Mutations in a minibinder against an invasion associated locus B family protein

Target, an invasion associated locus B family protein from Hyphomicrobiales: MNMKAKVLGVSIILAWIDPAAAQTSGFGPGFDNWNFTATKERNGVTNCRATRKVGGRDDIIALKTDRTDYVSVRAEGRTGKWRDSFIVPFREPKNGQQMPGTIEANGQRMWMPVDRNFIETLMKRGGYEMYLGGSEDRDSAPLGGQAAKAFIRLKECIVANGG

Starting binder, 84 residues: DEIPYIVAQRADDRLRLRLFSWRAGEEPRLLKKVEFDSPYIAEVIDMSELKRRFEELAAQGVSPEEALRRIRDYVREKIREAEA

Co-folded model of the target and the binder:
Amino acid sequence: MNMKAKVLGVSIILAWIDPAAAQTSGFGPGFDNWNFTATKERNGVTNCRATRKVGGRDDIIALKTDRTDYVSVRAEGRTGKWRDSFIVPFREPKNGQQMPGTIEANGQRMWMPVDRNFIETLMKRGGYEMYLGGSEDRDSAPLGGQAAKAFIRLKECIVANGG
Amino acid sequence: DEIPYIVAQRADDRLRLRLFSWRAGEEPRLLKKVEFDSPYIAEVIDMSELKRRFEELAAQGVSPEEALRRIRDYVREKIREAEA
């Protein structure tokens, strides 16, 4: 191998393989259909997720060490005919402000960025309501009787990962 | 501390553009809605391009009302071209 030709060969492959790729591991045992994972993203942020799959739902509640927390759910017909959406703010949202949810491209998931205090409230309440692009397109999600316990596990994951 | 924002939604035959104003702790308030019904929506409306156009207008300091009006006119023209 020519030492000067490192761009074409093994050097590129090794650099691509070695950098901080996303890595996911379990974070404690599941309960009440809740399962917990921690994903270390390339930027050093850890995404702590609680996933609950019940009755065709696939709810994800996520806390991140950079405070970009979110809720996500499989769309599963909740979006009616809508296949895609986006939001454009005309002023930057402040930390802790909730924005309405959007539909992921291809109609597979809905996403709602939320602040951590709101996530604590919805998990203690055992449910959440997501606006799909605005107040008139609401989706309600029950989270079971153990959601408050799941939130404690998420907090433990954040603490364990420097957050 | 109100945040104006545009929500765009597309189906195969419909595009809905809505302008909301939102303040923390309150439900979003709908200010204006523009809808398009056409069998050509999925063909002529690229949501990534539409988002980019809104983002450019926001970055240029164009008011949300004016941005909505300009994008409405853009969408009208795309649909009209397809119908011709």
């Amino acid at each position: 191998m020519n030492m000067k030709a490192k761009v074409l060969g093994v050097s590129i492959i090794l650099a691509w393989i070695d950098p901080a790729a996303a890595q996911t591991s379990g974070f404690g045992p599941g309960f009440d259909n809740w399962n917990f994972t921690a994903t270390k993203e390339r930027n050093g942020v850890t995404n702590c997720r609680a996933t609950r799959k019940v009755g065709g739902r696939d709810d994800i509640i996520a806390l991140k060490t950079d405070r970009t927390d979110y809720v996500s759910v499989r769309a599963e017909g909740r979006t009616g005919k809508w296949r895609d959406s986006f939001i454009v703010p005309f002023r930057e949202p402040k930390n802790g402000q909730q924005m309405p949810g959007t539909i992921e491209a291809n109609g597979q998931r809905m996403w709602m960025p939320v602040d951590r205090n709101f996530i604590e409230t919805l998990m203690k309440r055992g449910g959440y309501e997501m606006y799909l692009g605005g107040s008139e397109d609401r989706d309600s999600a029950p989270l079971g009787g153990q959601a408050a316990k799941a939130f404690i596990r998420l907090k433990e994951c954040i603490v364990a990962n420097g957050g | 501390d109100e945040i104006p924002y545009i929500v765009a939604q597309r189906a195969d035959d419909r595009l809905r553009l809505r302008l909301f104003s939102w303040r923390a702790g309150e439900e979003p308030r709908l200010l204006k809605k523009v809808e398009f019904d056409s069998p050509y929506i999925a063909e002529v409306i690229d949501m990534s391009e539409l988002k980019r156009r809104f983002e450019e207008l926001a970055a240029q300091g164009v008011s949300p009302e004016e941005a909505l009006r300009r994008i409405r006119d853009y969408v009208r023209e795309k649909i009209r071209e397809a119908e011709a």

The site centred on target strand R83 to P89, which paired with the binder's first strand through backbone hydrogen bonds. The binder's helices covered target F86, V88 and F90, while its second strand faced target W82 and the loops around Q98 and E136. All structures and outcomes were computed, with nothing measured in a laboratory. Mutations always refer to the binder.

A58K left predicted binding essentially as it was and was not kept. In the first helix, alanine had rested against target F90. Lysine preserved that contact and added a hydrogen bond to the target P89 backbone and a salt bridge to target E92, without evident benefit.

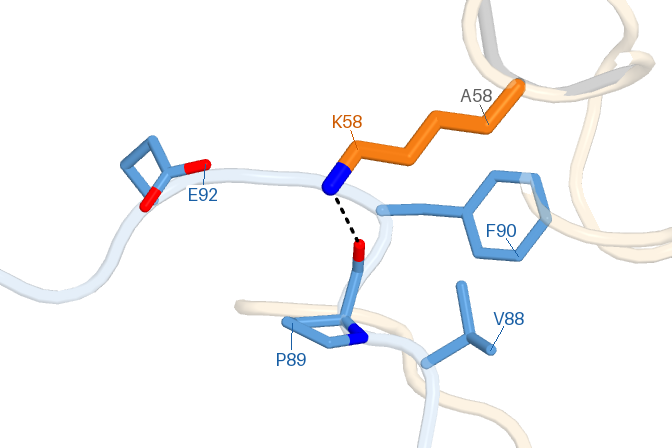
A58K, with the old side chain in gray, the new one in orange, and target V88, P89, F90 and E92 in blue. Each close-up shows one of several predicted models, with close polar atoms joined by dashes; the text follows the consensus of the predictions, so the two can differ.

With A8F+M47F+L50V+P64N, predicted affinity fell sharply. Binder A8, M47 and L50 had surrounded target F86, and binder P64 had touched target F90. The mutant could not be placed reliably. Two added rings may have crowded target F86, but no single mutation could be blamed.

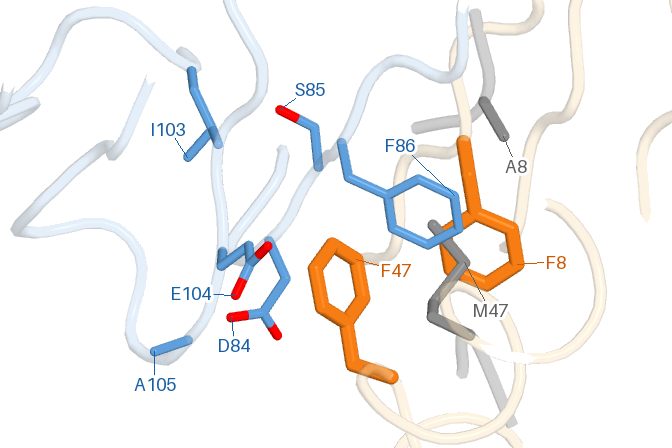
M47F and A8F near target D84, S85 and F86.

The F54W mutant looked like a worse binder in the prediction than the best design so far. In the first helix, phenylalanine had contacted target F86, V88 and F90. Tryptophan hydrogen-bonded to the target V88 backbone but left F86, and binder I6 lost target F90, suggesting that the larger ring fitted this hydrophobic patch less well.

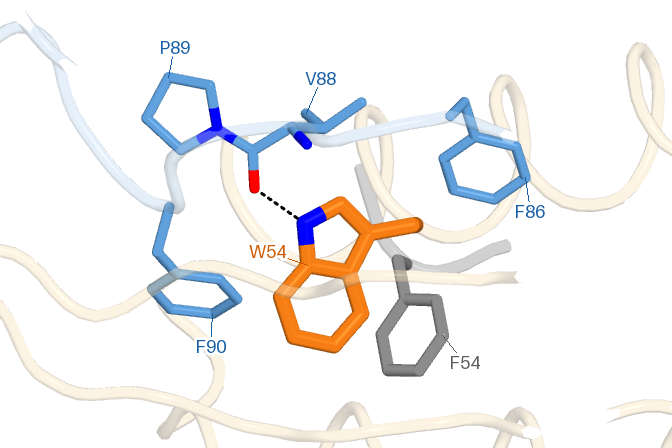
F54W with target F86, V88, P89 and F90.

Set against the best design so far, Y5F+R10K+F20Y+K51R was a weaker predicted binder. Binder Y5 had lain against target I87, P89, M99 and P100, while the other positions met the target strand and G134. Although each substitution was conservative, no dependable binding arrangement emerged to explain the loss.

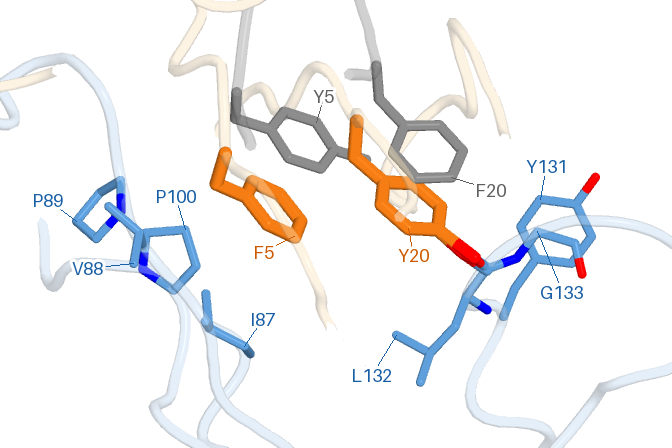
Y5F and F20Y near target I87, P89, P100 and G133.

E27K made little difference to computed binding and was not retained. Reversing the charge in this binder loop removed a salt bridge to target R138 and left no stable contact, so that ion pair appeared dispensable.

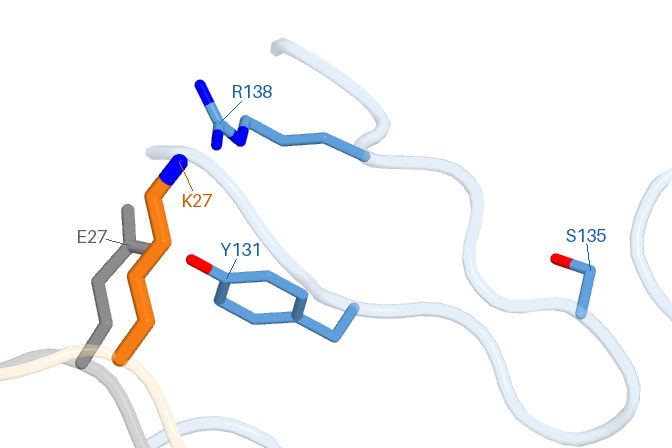
E27K with target Y131, S135 and R138.

When the binder was modified by A58R, its predicted affinity held steady. Arginine kept alanine's contact with target F90 and, like lysine, hydrogen-bonded to the target P89 backbone. That extra bond again seemed insufficient to improve the design.

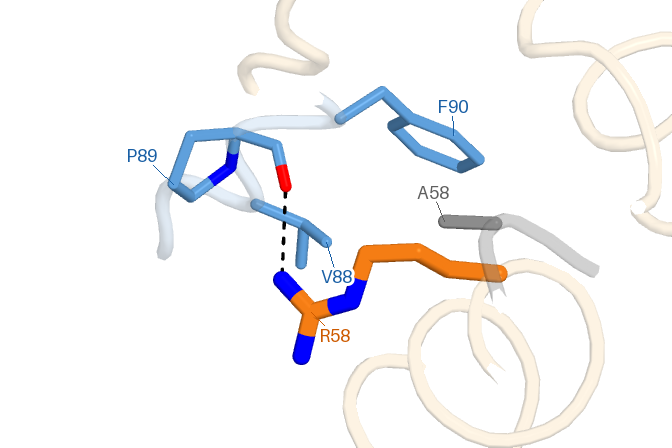
A58R with target V88, P89 and F90.

The I6V+A11G+D13N+L57A mutant looked neither better nor worse in predicted binding than the best design so far. Binder V6 preserved the backbone bond to target V88 and the contact with F90, whereas position 57 remained marginal. Binder G11 only grazed target K81 and W82, and binder N13 gave up the salt bridge to target K81. These losses seemed tolerable in this combination.

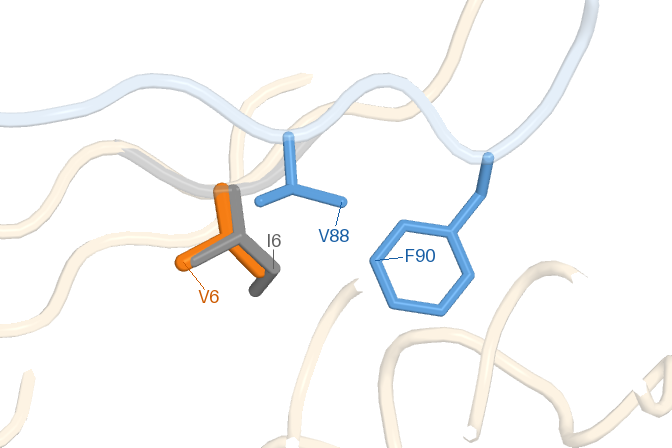
I6V with target V88 and F90.

Y5K+R18K+F20L+E55Q was predicted to bind more weakly than the best design so far. It replaced the aromatic rings lying against target P89, P100 and G134, the arginine paired with target E136, and a helix residue touching target V88. Placing a charge in the nonpolar surroundings of binder position 5 may have been costly, but the mutant's placement was too uncertain to tell.

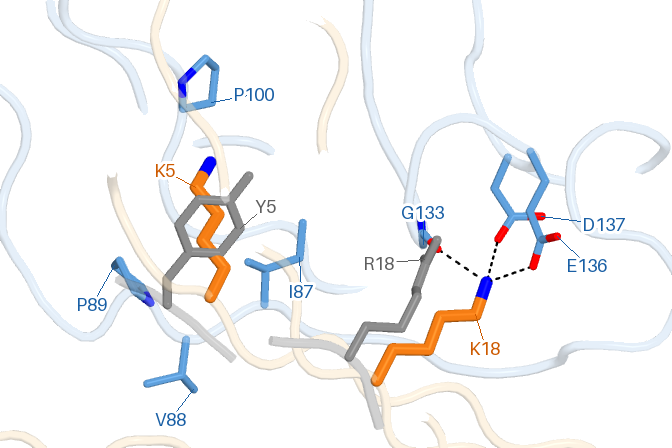
Y5K and R18K near target I87, P89, P100 and E136.

A11I+D12N+A24E+P28K reduced predicted binding. Binder position 11 shifted from target K81 and W82 to R83, and binder E24 gained a hydrogen bond to target Q97. Meanwhile, binder Q9 and R14 lost target W82, and binder R10 lost its backbone bond to target R83. Disturbing this end of the strand pairing plausibly outweighed the gains.

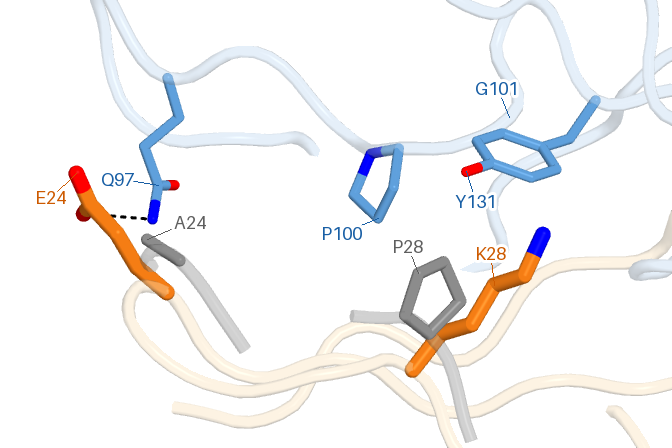
P28K and A24E with target Q97, P100 and Y131.

With Q9E+R10K+F20Y+A58K, predicted affinity rose, and this mutant replaced the starting binder as the best design so far. Binder E9 and K10 kept their predecessors' contacts along target W82 to S85, and binder K58 again bonded to the target P89 backbone. On the second strand, where phenylalanine had simply touched target G134, binder Y20 also reached target G133 and hydrogen-bonded to the G134 backbone and E136. Its hydroxyl offered a plausible explanation, but no mutation could take sole credit: A58K alone had been neutral, and R10K and F20Y had both appeared in a weaker mutant.

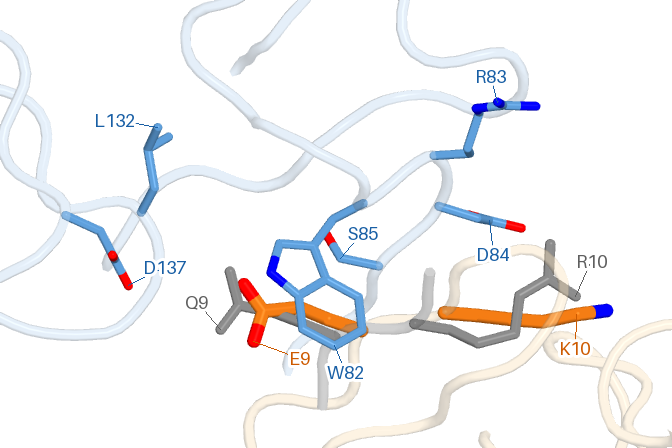
Q9E and R10K with target W82, R83, D84 and S85.

K10L weakened the new design's computed binding. Leucine retained the backbone bonds to target R83 and D84, although binder R14 stopped resting on target K81. A positive side chain may suit the neighbourhood of target D84 better, but the contacts did not establish this.

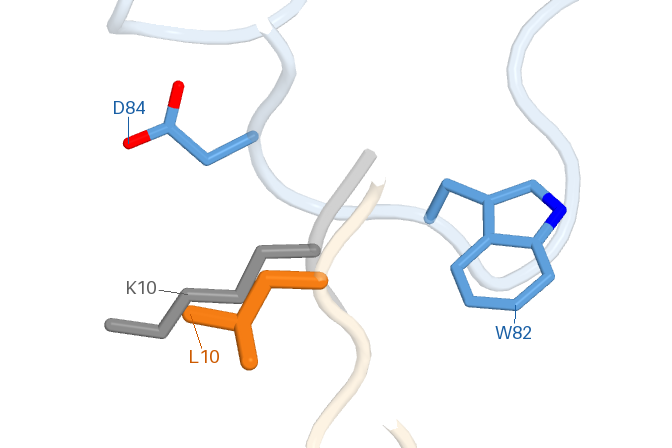
K10L with target W82 and D84.

The I6V+E9Q+Y20F+K58A mutant looked like a poorer binder in the prediction than the best design so far. Binder positions 6 and 9 kept their contacts, but the hydrogen bonds from binder Y20 and K58 to target G134, E136 and P89 disappeared. This was consistent with the three reverted residues helping as a group, although I6V complicated the comparison.

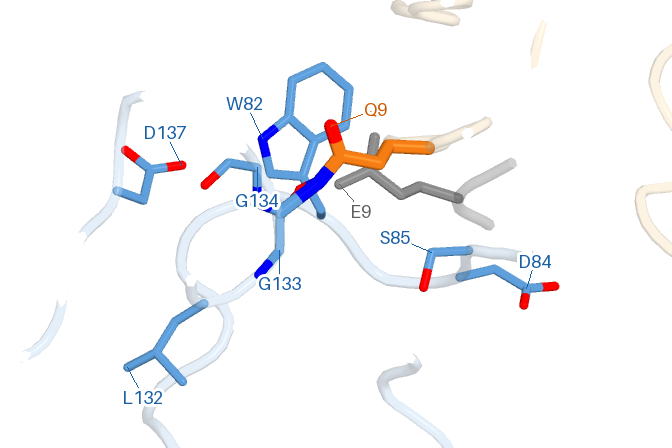
E9Q with target W82, S85 and D137.

A8L lowered predicted binding. This first-strand position still paired with and leaned on target F86, but binder D1 lost its salt bridge to target K94 and binder E55 lost target V88. The bulkier side chain may have nudged the binder out of register with those partners.

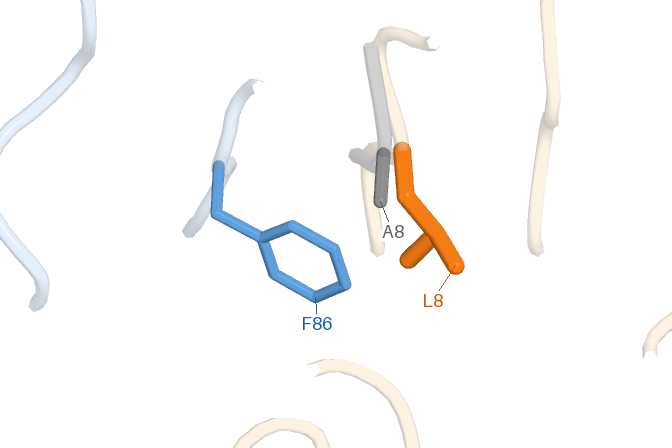
A8L with target F86.

After Y5L+D12T+Y20F+L50T, modelled affinity fell. Binder L5 lacked tyrosine's contact with target M99 and its hydrogen bond to the target G133 backbone, and binder F20 could not hydrogen-bond to target G134 or E136. Binder T50 still touched target F86, and position 12 had no stable partner. Removing both tyrosine hydroxyls was a plausible cause, though it was not isolated.

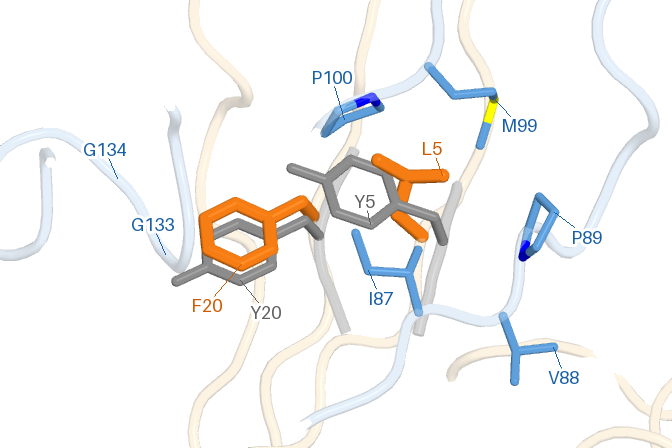
Y5L and Y20F with target M99, P100, G133 and G134.

The E9P mutant looked worse in predicted binding than the best design so far. Proline kept the contact with target W82 but lost S85, while binder V7 and Y20 lost target G133 and G134, respectively. Proline lacks an amide hydrogen and restricts the backbone, so it probably distorted the first strand.

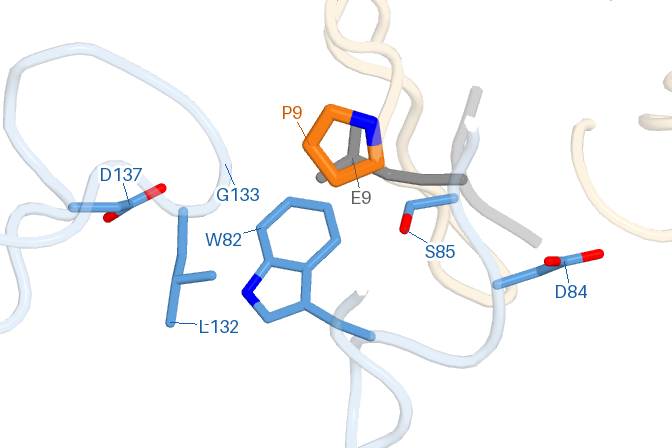
E9P with target W82, S85 and G133.

Set against the best design so far, W22K was a far stronger predicted binder, and it was carried forward. On the second strand, tryptophan had lain against target Q97, Q98 and M99, whereas lysine only brushed Q98. The contacts did not explain so large a gain, although a bulky ring may have been awkward beside this loop.

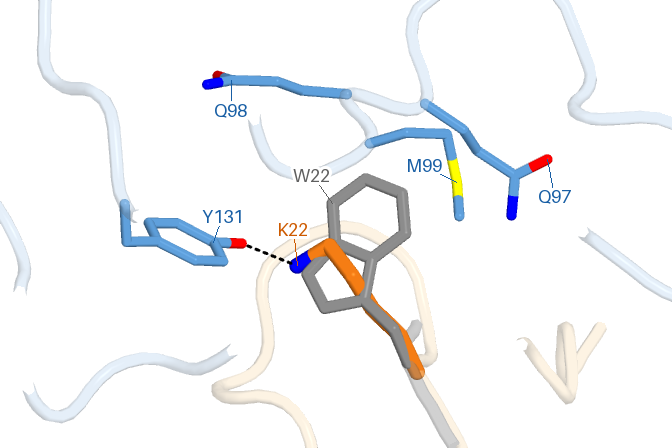
W22K with target Q97, Q98, M99 and Y131.

V7I+K10E+A11Q+P64D greatly reduced predicted binding. The three first-strand residues had met target K81 to D84, I87 and G133, and binder P64 had touched target F90. No reliable complex was obtained. New negative charges near target D84 and the hydrophobic F90 may both have been unfavorable.

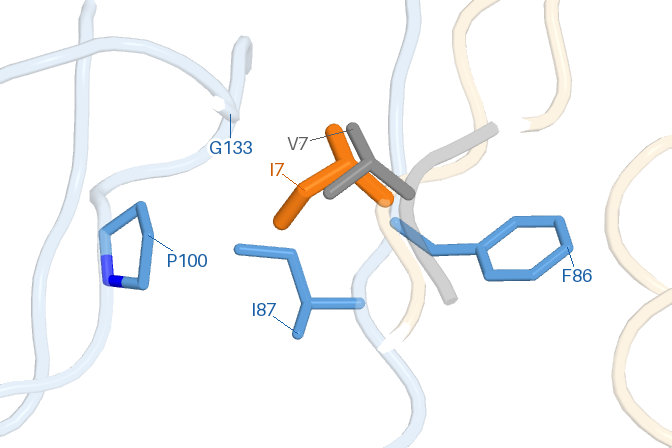
V7I, with the mutant laid onto the earlier design's pose, near target F86, I87, P100 and G133.

With K22F+M47N+L50F+F54V, computed affinity dropped steeply. Binder F22 put a ring back against target Q98, and binder N47 exchanged methionine's packing along target D84 to F86 for a hydrogen bond to D84. Binder F50 and V54 still reached target F86, but binder Y20 lost its bond to target E136. The restored ring, the reshaped helix face or both could have been responsible.

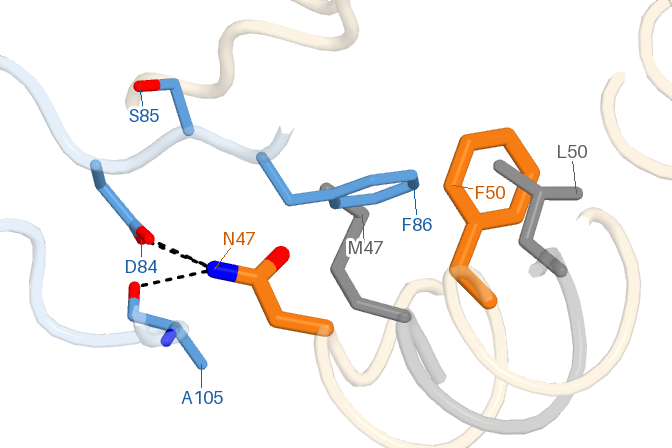
M47N and L50F with target D84, S85, F86 and A105.

The best design overall carried Q9E+R10K+F20Y+W22K+A58K and was predicted to bind far better than the starting binder, with a confidently modelled interface.

Final sequence: DEIPYIVAEKADDRLRLRLYSKRAGEEPRLLKKVEFDSPYIAEVIDMSELKRRFEELKAQGVSPEEALRRIRDYVREKIREAEA

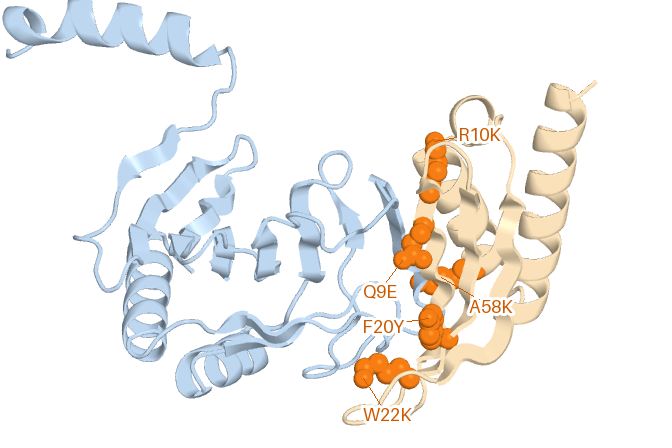
The final complex, with the target in pale blue, the binder in pale orange and the side chains that differ from the start as orange spheres.

Overall, the predictions favored a binder strand paired through positions 4, 6, 8 and 10 with target R83 to F90, with a small alanine at 8, no proline at 9 and a positive side chain at 10. They favored hydrophobic cover of target F86, V88 and F90 by binder M47, L50, F54 and P64, although only F54 was tested alone. Binder tyrosines at 5 and 20 appeared to suit the target's G133 to E136 loop by combining packing with hydrogen bonds. The clearest single preference was for lysine over tryptophan at binder position 22. The predictions argued against added bulk at 8 and 54, and gave little reward for an extra polar contact at 58 on its own.